A histidine on one helix of phosphoglycolate phosphatase from Nitrincola offers a binder both a flat ring to lie against and nitrogens for hydrogen bonding. Around it, this target presents a valine, a proline and a cluster of phenylalanines, bordered by polar and charged side chains. All structures and outcomes described here are computational predictions, not laboratory measurements.

Target sequence, possibly one domain of the enzyme: MSHFEMIIFDLDGTLLDTVEEVASAMNDALLESDLPGITLDQARSWVGKGAAHFLTQVLEHHQLQHAVDFDALLNLFYHHYELRSGTLSQLYPHVRESLETLRKSKRKLCVVSNKFKRGTDKVLRAHRLDHLFDDVFGGDSFEQKKPDPVAVHFLMQKHGVSPEQVLFIGDSSTDVATARNAGVEVWVVPYGYNHGEAVEKSMPDSIIDDFSVMLHRLSCA

Starting minibinder: MFEEYKKYFESLSDEELKEAFKKVTKEMVEAFEKAPDPEERAEYKEKSAMYRAEYKVKREREAQ

The predicted pose of the binder on its target:
């Protein structure tokens, strides 16, 4: 447990409850385009695999995939998403205290999100979390996003850690798959966004009820 | 460029591939961090293509 030298966190559904601002941004873009909106529950089911995937799910749901300029609507979504990032998000219980405690150790703390980099940075800054992380990557930081392991391989090489020294903390099957592809351990929280399915079905190494449980298990002695 | 890199990595033994993966990943990290301007990302793009080709070969061997 305490042998982890680097801890990688997902953002949405792990550190911060952001689905309301993401859904609002999608609905802003849809309304501006005279298209039907989506519900918060639909957004909760479709987020986590990147903006293009999210928009694809929206358009398939409305049977509009052949009736719209996808790239134009995606760009409009990014515009509204950047504006709304950090405006309706909330930290999950114990997250700030746990990260501050972990920062006092010599561990590397990183964020790897499928949210675009500028939005990821803006949300972290809005909650004054940005200074707690050694590295932050968004879905557009590399040519491939999660579940591709490139961000994890990059961080392992950059920080000189072996796979056995890395812990990935997330909330979804995408995070579990990322950790498996990278050969690292993965713990998940049950309160995030897992595409309408119980995250236990993704077979994480552990389920942690919240960050206070995570901190206890890591033993910051 | 990807296909040429992939053919090269396919020619390596498993041990050679492991060493090549470490080297390519290190070079990719160095190139990423040396790109002060977005338009000066050519070295990173090349190293990223090499990483991708090698990772694909590694995954194909693991699936055998």
């Amino acid at each position: 447990m305490s042998h982890f030298e680097m801890i990688i966190f997902d953002l949405d559904g792990t550190l911060l409850d952001t689905v309301e601002e993401v859904a609002s941004a999608m609905n802003d873009a849809l309304l501006e385009s005279d298209l039907p909106g989506i519900t918060l529950d639909q957004a909760r089911s479709w987020v986590g695999k990147g903006a293009a995937h999210f928009l694809t799910q929206v358009l398939e749901h409305h049977q509009l995939q052949h009736a719209v300029d996808f790239d134009a609507l995606l760009n409009l979504f990014y515009h509204h998403y950047e504006l709304r990032s950090g405006t309706l998000s909330q930290l999950y219980p114990h997250v700030r205290e746990s990260l501050e405690t972990l920062r006092k150790s010599k561990r590397k703390l990183c964020v790897v999100s499928n949210k675009f980099k500028r939005g990821t940075d803006k949300v972290l800054r809005a909650h004054r979390l940005d200074h707690l992380f050694d590295d932050v990557f968004g879905g557009d930081s590399f040519e491939q996003k999660k579940p591709d392991p490139v961000a994890v391989h990059f961080l392992m090489q950059k920080h000189g850690v072996s796979p056995e020294q890395v812990l990935f903390i997330g909330d979804s099957s995408t995070d579990v798959a990322t950790a498996r592809n990278a050969g690292v351990e993965v713990w998940v929280v049950p309160y995030g966004y897992n595409h309408g399915e119980a995250v236990e079905k993704s077979m994480p190494d552990s389920i942690i009820d919240d960050f206070s449980v995570m901190l206890h298990r890591l033993s910051c002695a | 460029m990807f296909e040429e890199y992939k053919k090269y990595f396919e020619s390596l033994s498993d041990e050679e591939l492991k060493e090549a993966f470490k080297k390519v990943t290190k070079e990719m990290v160095e190139a990423f961090e040396k790109a002060p301007d977005p338009e000066e990302r050519a070295e990173y793009k090349e190293k990223s293509a090499m990483y991708r080709a090698e990772y694909k070969v590694k995954r194909e061997r693991e699936a055998q």

The binder has 64 residues, so every higher number, including that of the histidine, His153, belongs to the target. The binder's second and third helices face the site. Each candidate is made from, and compared with, the best design so far, called the reference.

The first candidate makes two substitutions in the second helix, F21P and F32L. Phe21 rests on the target's His153, and Phe32 nestles against Phe137, Phe142 and Phe154. The candidate ranks far worse, with no reliable binding pose. Proline tends to disrupt helices and leucine gives up an aromatic face, so either could be responsible.

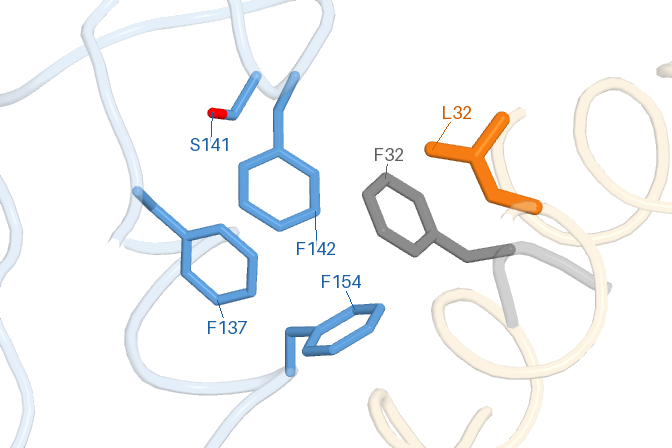
F32L overlaid on the reference pose near Phe137, Phe142 and Phe154, with the old side chain gray, the new one orange and target residues blue. Dashes in these pictures mark polar contacts in a single prediction; the description keeps to bonds found in a majority of the models.

The next pairs F32Y, at the same phenylalanine cluster, with E39S, at a loop glutamate that has no stable target contact. Predicted binding is essentially unchanged, and the reference stays. Tyr32 meets the same partners, presumably because it keeps the ring, while Ser39 stays clear of the target.

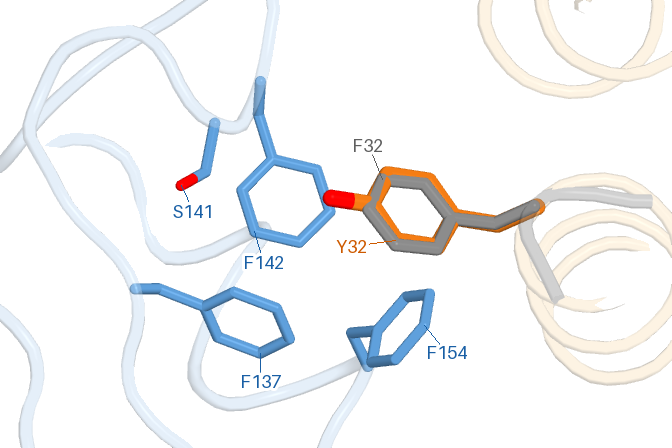
F32Y beside the target's Phe137, Ser141, Phe142 and Phe154.

E39S is then tried alone, replacing only that free glutamate. The ranking is about level. Ser39 again forms no lasting contact, which suggests that both substitutions in the previous candidate were roughly neutral.

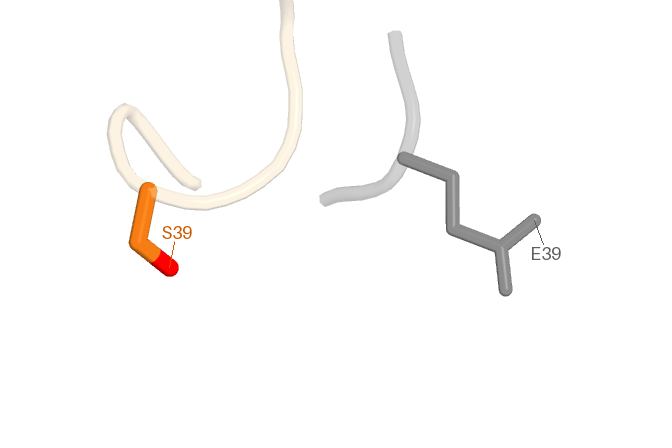
E39S, with the old binder overlaid on the new pose and no target residue close enough to draw.

In the third helix, Y51F and R52I come together. Tyr51 lies against Val150 and His153 and hydrogen-bonds to the histidine; Arg52 touches Gln144 and forms a salt bridge with Asp148. Predicted binding is sharply reduced, and the binder cannot be placed with confidence. Removing both the hydroxyl and the positive charge may cost this helix its polar anchors.

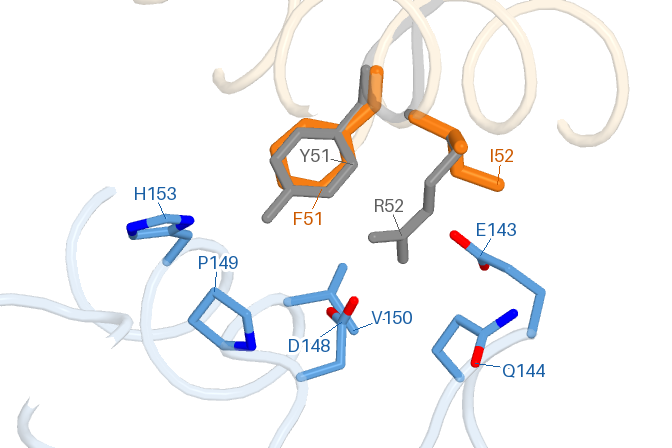
Y51F and R52I overlaid on the reference pose near Gln144, Asp148, Val150 and His153.

V29I and F32V alter neighboring turns of the second helix. Val29 fits against Phe154, Gln157 and Lys158, and Phe32 against the phenylalanine cluster. This pair ranks much worse and yields no dependable pose. Isoleucine may crowd a snug spot, or valine may be too short to replace the ring.

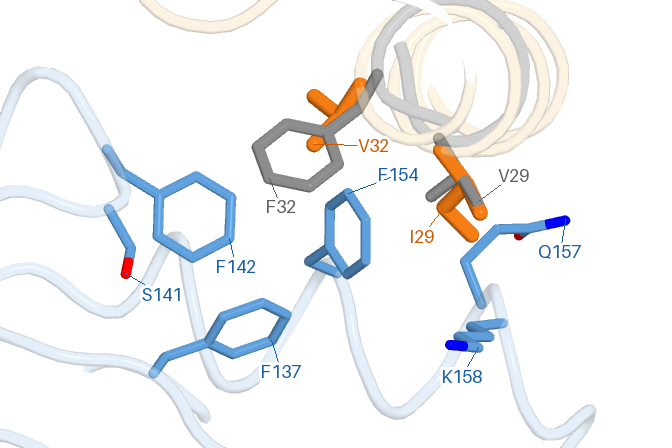
V29I and F32V overlaid on the reference pose near Phe137, Phe142, Phe154, Gln157 and Lys158.

E19A removes a second-helix glutamate with no persistent target contact. Predicted binding is reduced. Ala19 is no more involved, but elsewhere Thr25 gains contact with His153 and the Arg52 salt bridge to Asp148 disappears. That loss may matter, though the contacts do not explain how the substitution causes it.

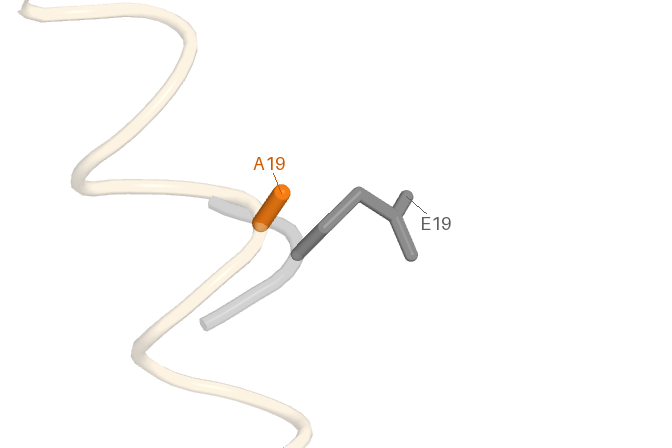
E19A, with no target residue close enough to draw.

Another candidate combines E33D with Y51E. Glu33 lies along Lys158 and forms a salt bridge with it, while Tyr51 engages Val150 and His153. It ranks far worse, and no convincing complex emerges. Aspartate may fall short of the lysine, and glutamate puts a charge where a ring covered nonpolar surface; the effects cannot be separated.

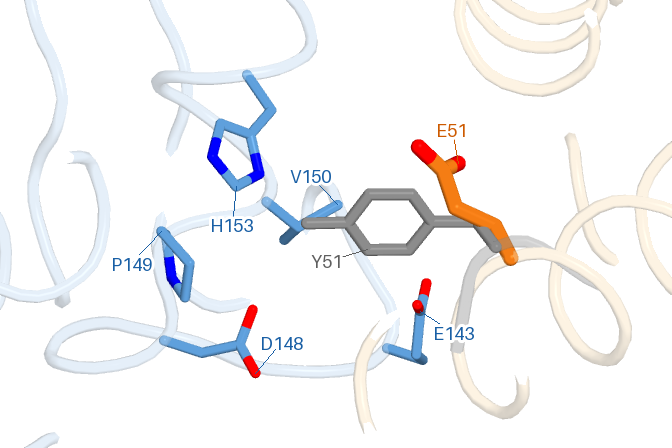
Y51E overlaid on the reference pose near Asp148, Pro149, Val150 and His153.

F32Y returns at the phenylalanine cluster, now with R41S, at a loop arginine lacking any regular target contact. Predicted binding is greatly improved, and this candidate becomes the reference. Tyr32 keeps the aromatic partners and Ser41 adds none, so these contacts leave the gain unexplained. The earlier neutral result with F32Y points toward R41S or the combination, but R41S is never tested alone.

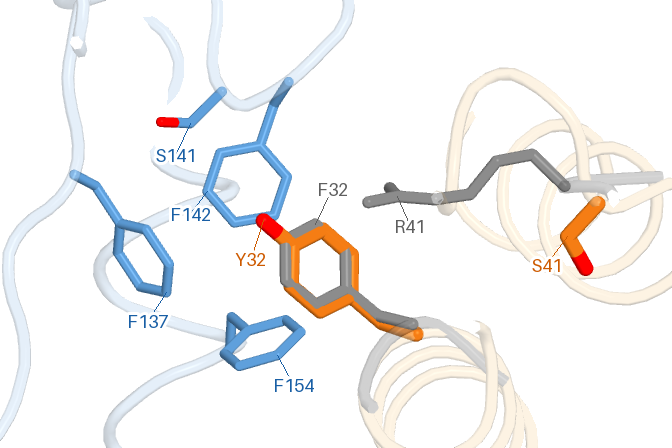
F32Y and R41S, with the target's Phe137, Ser141, Phe142 and Phe154.

F2Y, E39S and K56Q follow together. Phe2 in the first helix and Lys56 in the third have no consistent target contact, and loop residue Glu39 now grazes Asp140. The candidate ranks better, so all three are carried forward. None of the new side chains engages the target, and Arg52 even loses Gln144 and its salt bridge to Asp148. Removing a negative charge near Asp140 could help, but no single substitution can be credited.

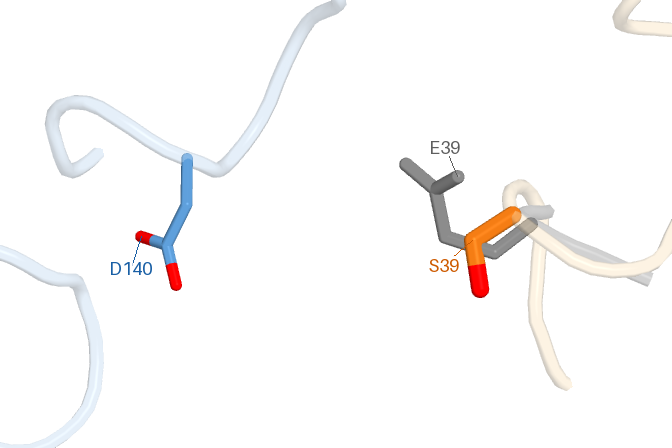
E39S near the target's Asp140.

T25F and Y51F change both contacting helices, where Thr25 touches Gln157 and Tyr51 covers Val150 and hydrogen-bonds to His153. A large reduction in predicted binding follows, with the pose left uncertain. A ring may be too bulky at position 25, and Phe51 cannot make the hydrogen bond. Both candidates containing Y51F fare badly, although each carries a second substitution.

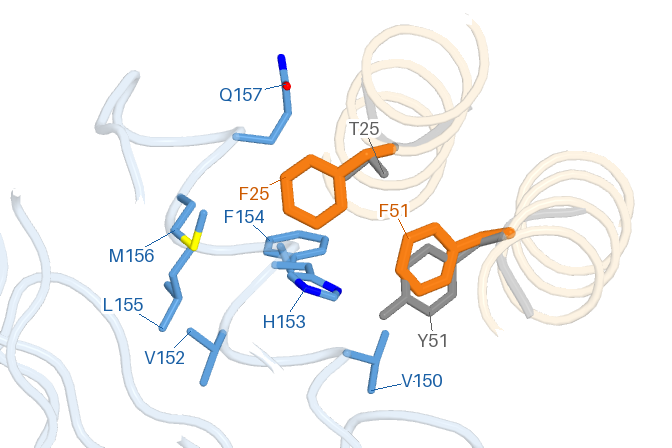
T25F and Y51F overlaid on the reference pose near Val150, His153, Phe154 and Gln157.

Y55E replaces a third-helix tyrosine that leans on Pro149 and His153. The candidate ranks about the same and is not kept. Glu55 only brushes those residues, suggesting that the ring here contributes little.

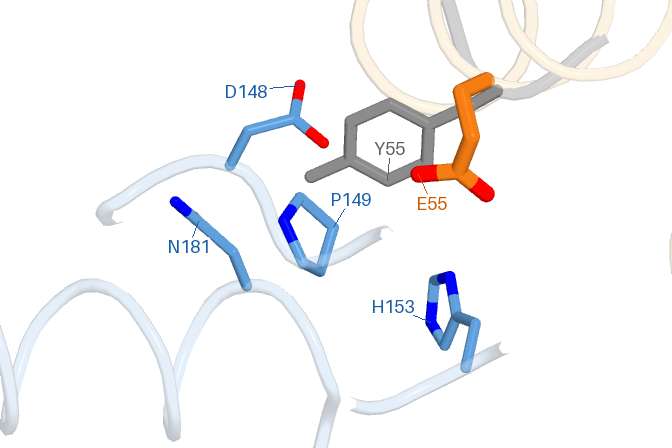
Y55E beside Asp148, Pro149, His153 and Asn181.

Next come F21H and K45R. Phe21 sits on His153, and Lys45 in the third helix just reaches Glu143. Predicted binding shows no clear change, leaving the reference in place. His21 still meets His153, plausibly as one flat ring replacing another, while Arg45 has no firm contact. Elsewhere Thr25 gains His153 and Arg52 gains Glu143, but Tyr32 loses a hydrogen bond that the reference makes to the Ser141 backbone.

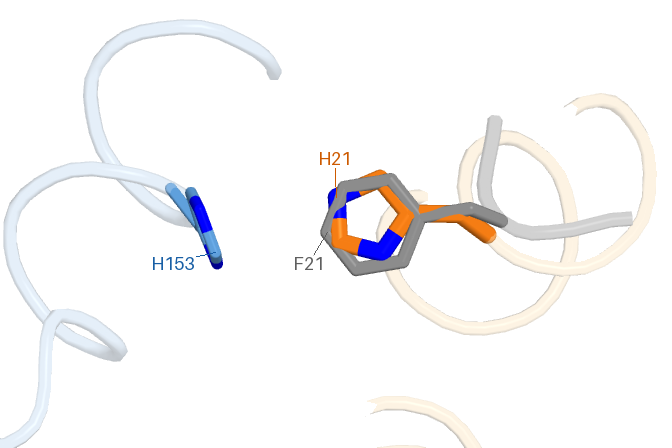
F21H beside the target's His153.

F21M and E33K act on the phenylalanine against His153 and the glutamate paired with Lys158. The result ranks far worse, without a trustworthy pose. Lys33 would face another positive charge, a likely source of repulsion, though losing the ring at position 21 may also contribute.

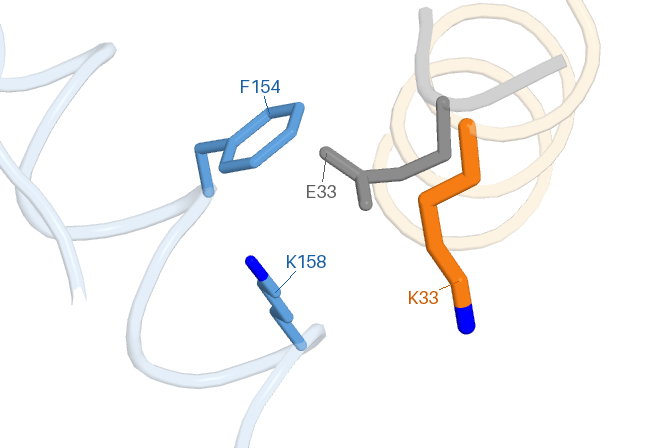
E33K overlaid on the reference pose near Phe154 and Lys158.

E54S changes a third-helix glutamate that makes no sustained contact with the target. Predicted binding is improved, giving a new reference. Ser54 also stays off the target, but Thr25 now touches His153 and Arg52 recovers its salt bridge with Asp148. The benefit appears indirect, perhaps a small shift in how the helices sit.

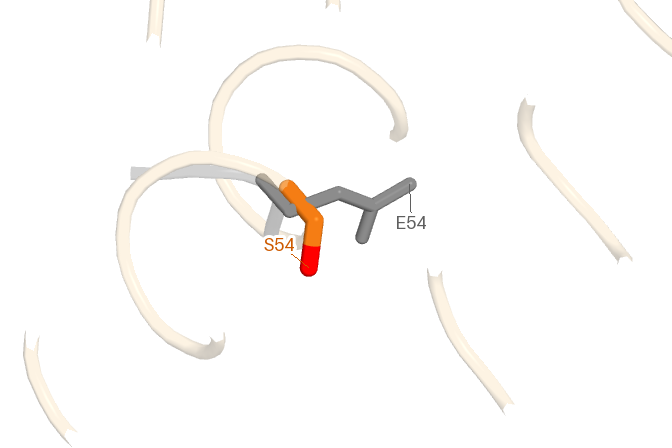
E54S, with no target residue near enough to be shown.

M28I replaces the second-helix methionine that presses against Val150. This single substitution ranks far worse, and no well-defined pose remains. Both side chains are hydrophobic, so shape is the likely cause: methionine is long and flexible, whereas isoleucine branches next to the backbone.

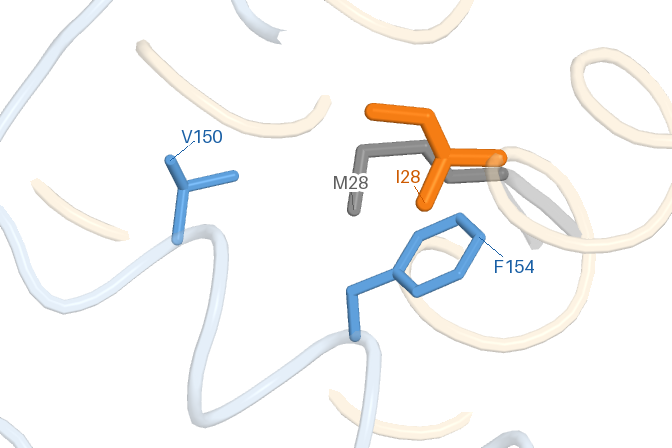
M28I overlaid on the reference pose near Val150 and Phe154.

F21R and R52K replace the ring on His153 and the arginine paired with Asp148. Predicted binding is strongly reduced. Arg21 scarcely reaches His153, Lys52 only skims Glu143 and Gln144 with no salt bridge, and Thr25 loses His153. Positive charge alone evidently does not secure the bridge, but either substitution could account for the drop.

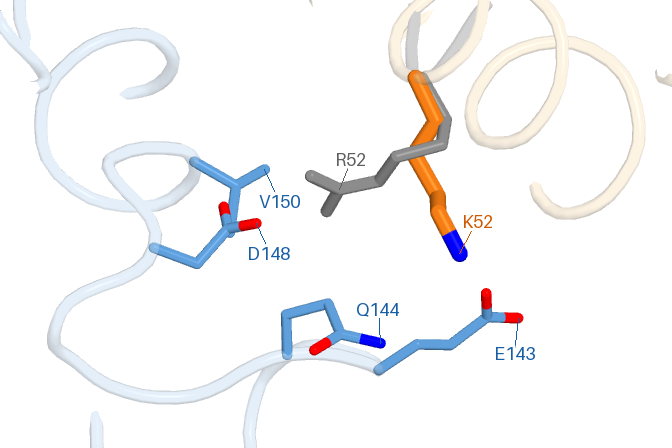
R52K near Glu143, Gln144, Asp148 and Val150.

K22H is combined with Y32F in the second helix. Lys22 lightly touches Gln157, while Tyr32 sits in the phenylalanine cluster and hydrogen-bonds to the Ser141 backbone. The two designs rank about equally, so the reference stands. His22 forms a hydrogen bond to Gln157, and Phe32 keeps the aromatic contacts without the bond to Ser141. These changes may offset each other, or both may matter little.

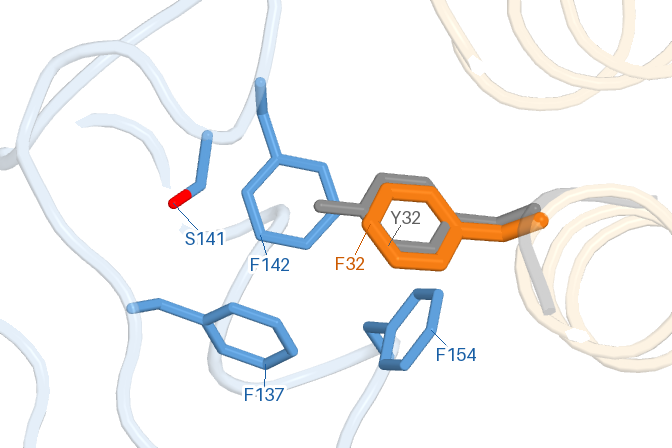
Y32F beside Phe137, Ser141, Phe142 and Phe154.

The best design overall carries F2Y, F32Y, E39S, R41S, E54S and K56Q. It ranks far better than the start, and its interface is predicted with confidence.

Final sequence: MYEEYKKYFESLSDEELKEAFKKVTKEMVEAYEKAPDPSESAEYKEKSAMYRASYQVKREREAQ

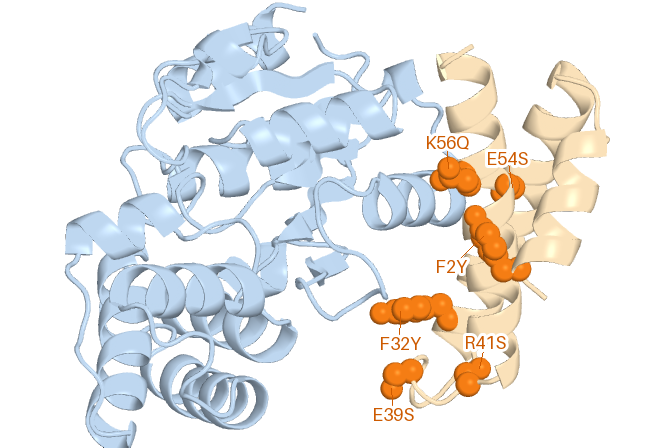
The final complex, with the target pale blue, the binder pale orange and side chains that differ from the start as orange spheres.

For this target, the predictions favor a nonpolar center bordered by matched polar groups. The binder's Met28 against Val150 has the clearest support, since isoleucine alone is enough to lose the pose. The phenylalanine cluster suits an aromatic ring at position 32, either Phe or Tyr. His153 suits a ring at position 21, either Phe or His, together with Tyr51 and its hydroxyl, while position 55 tolerates glutamate. The modelled interface also keeps compact Thr25 and Val29, Glu33 facing Lys158 despite the nearby Asp135, and Arg52 facing Asp148, with Tyr44 and Ser48 hydrogen-bonding to Glu143.

The predictions disfavor branching at position 28 and, on the weaker evidence of paired substitutions, added bulk at 25 or 29, nonaromatic residues at 21 or 32, and replacement of Glu33, Tyr51 or Arg52. Every improved candidate includes a charged residue with little or no target contact changed to serine. Such positions are worth exploring individually, since E39S alone is neutral and E19A reduces predicted binding.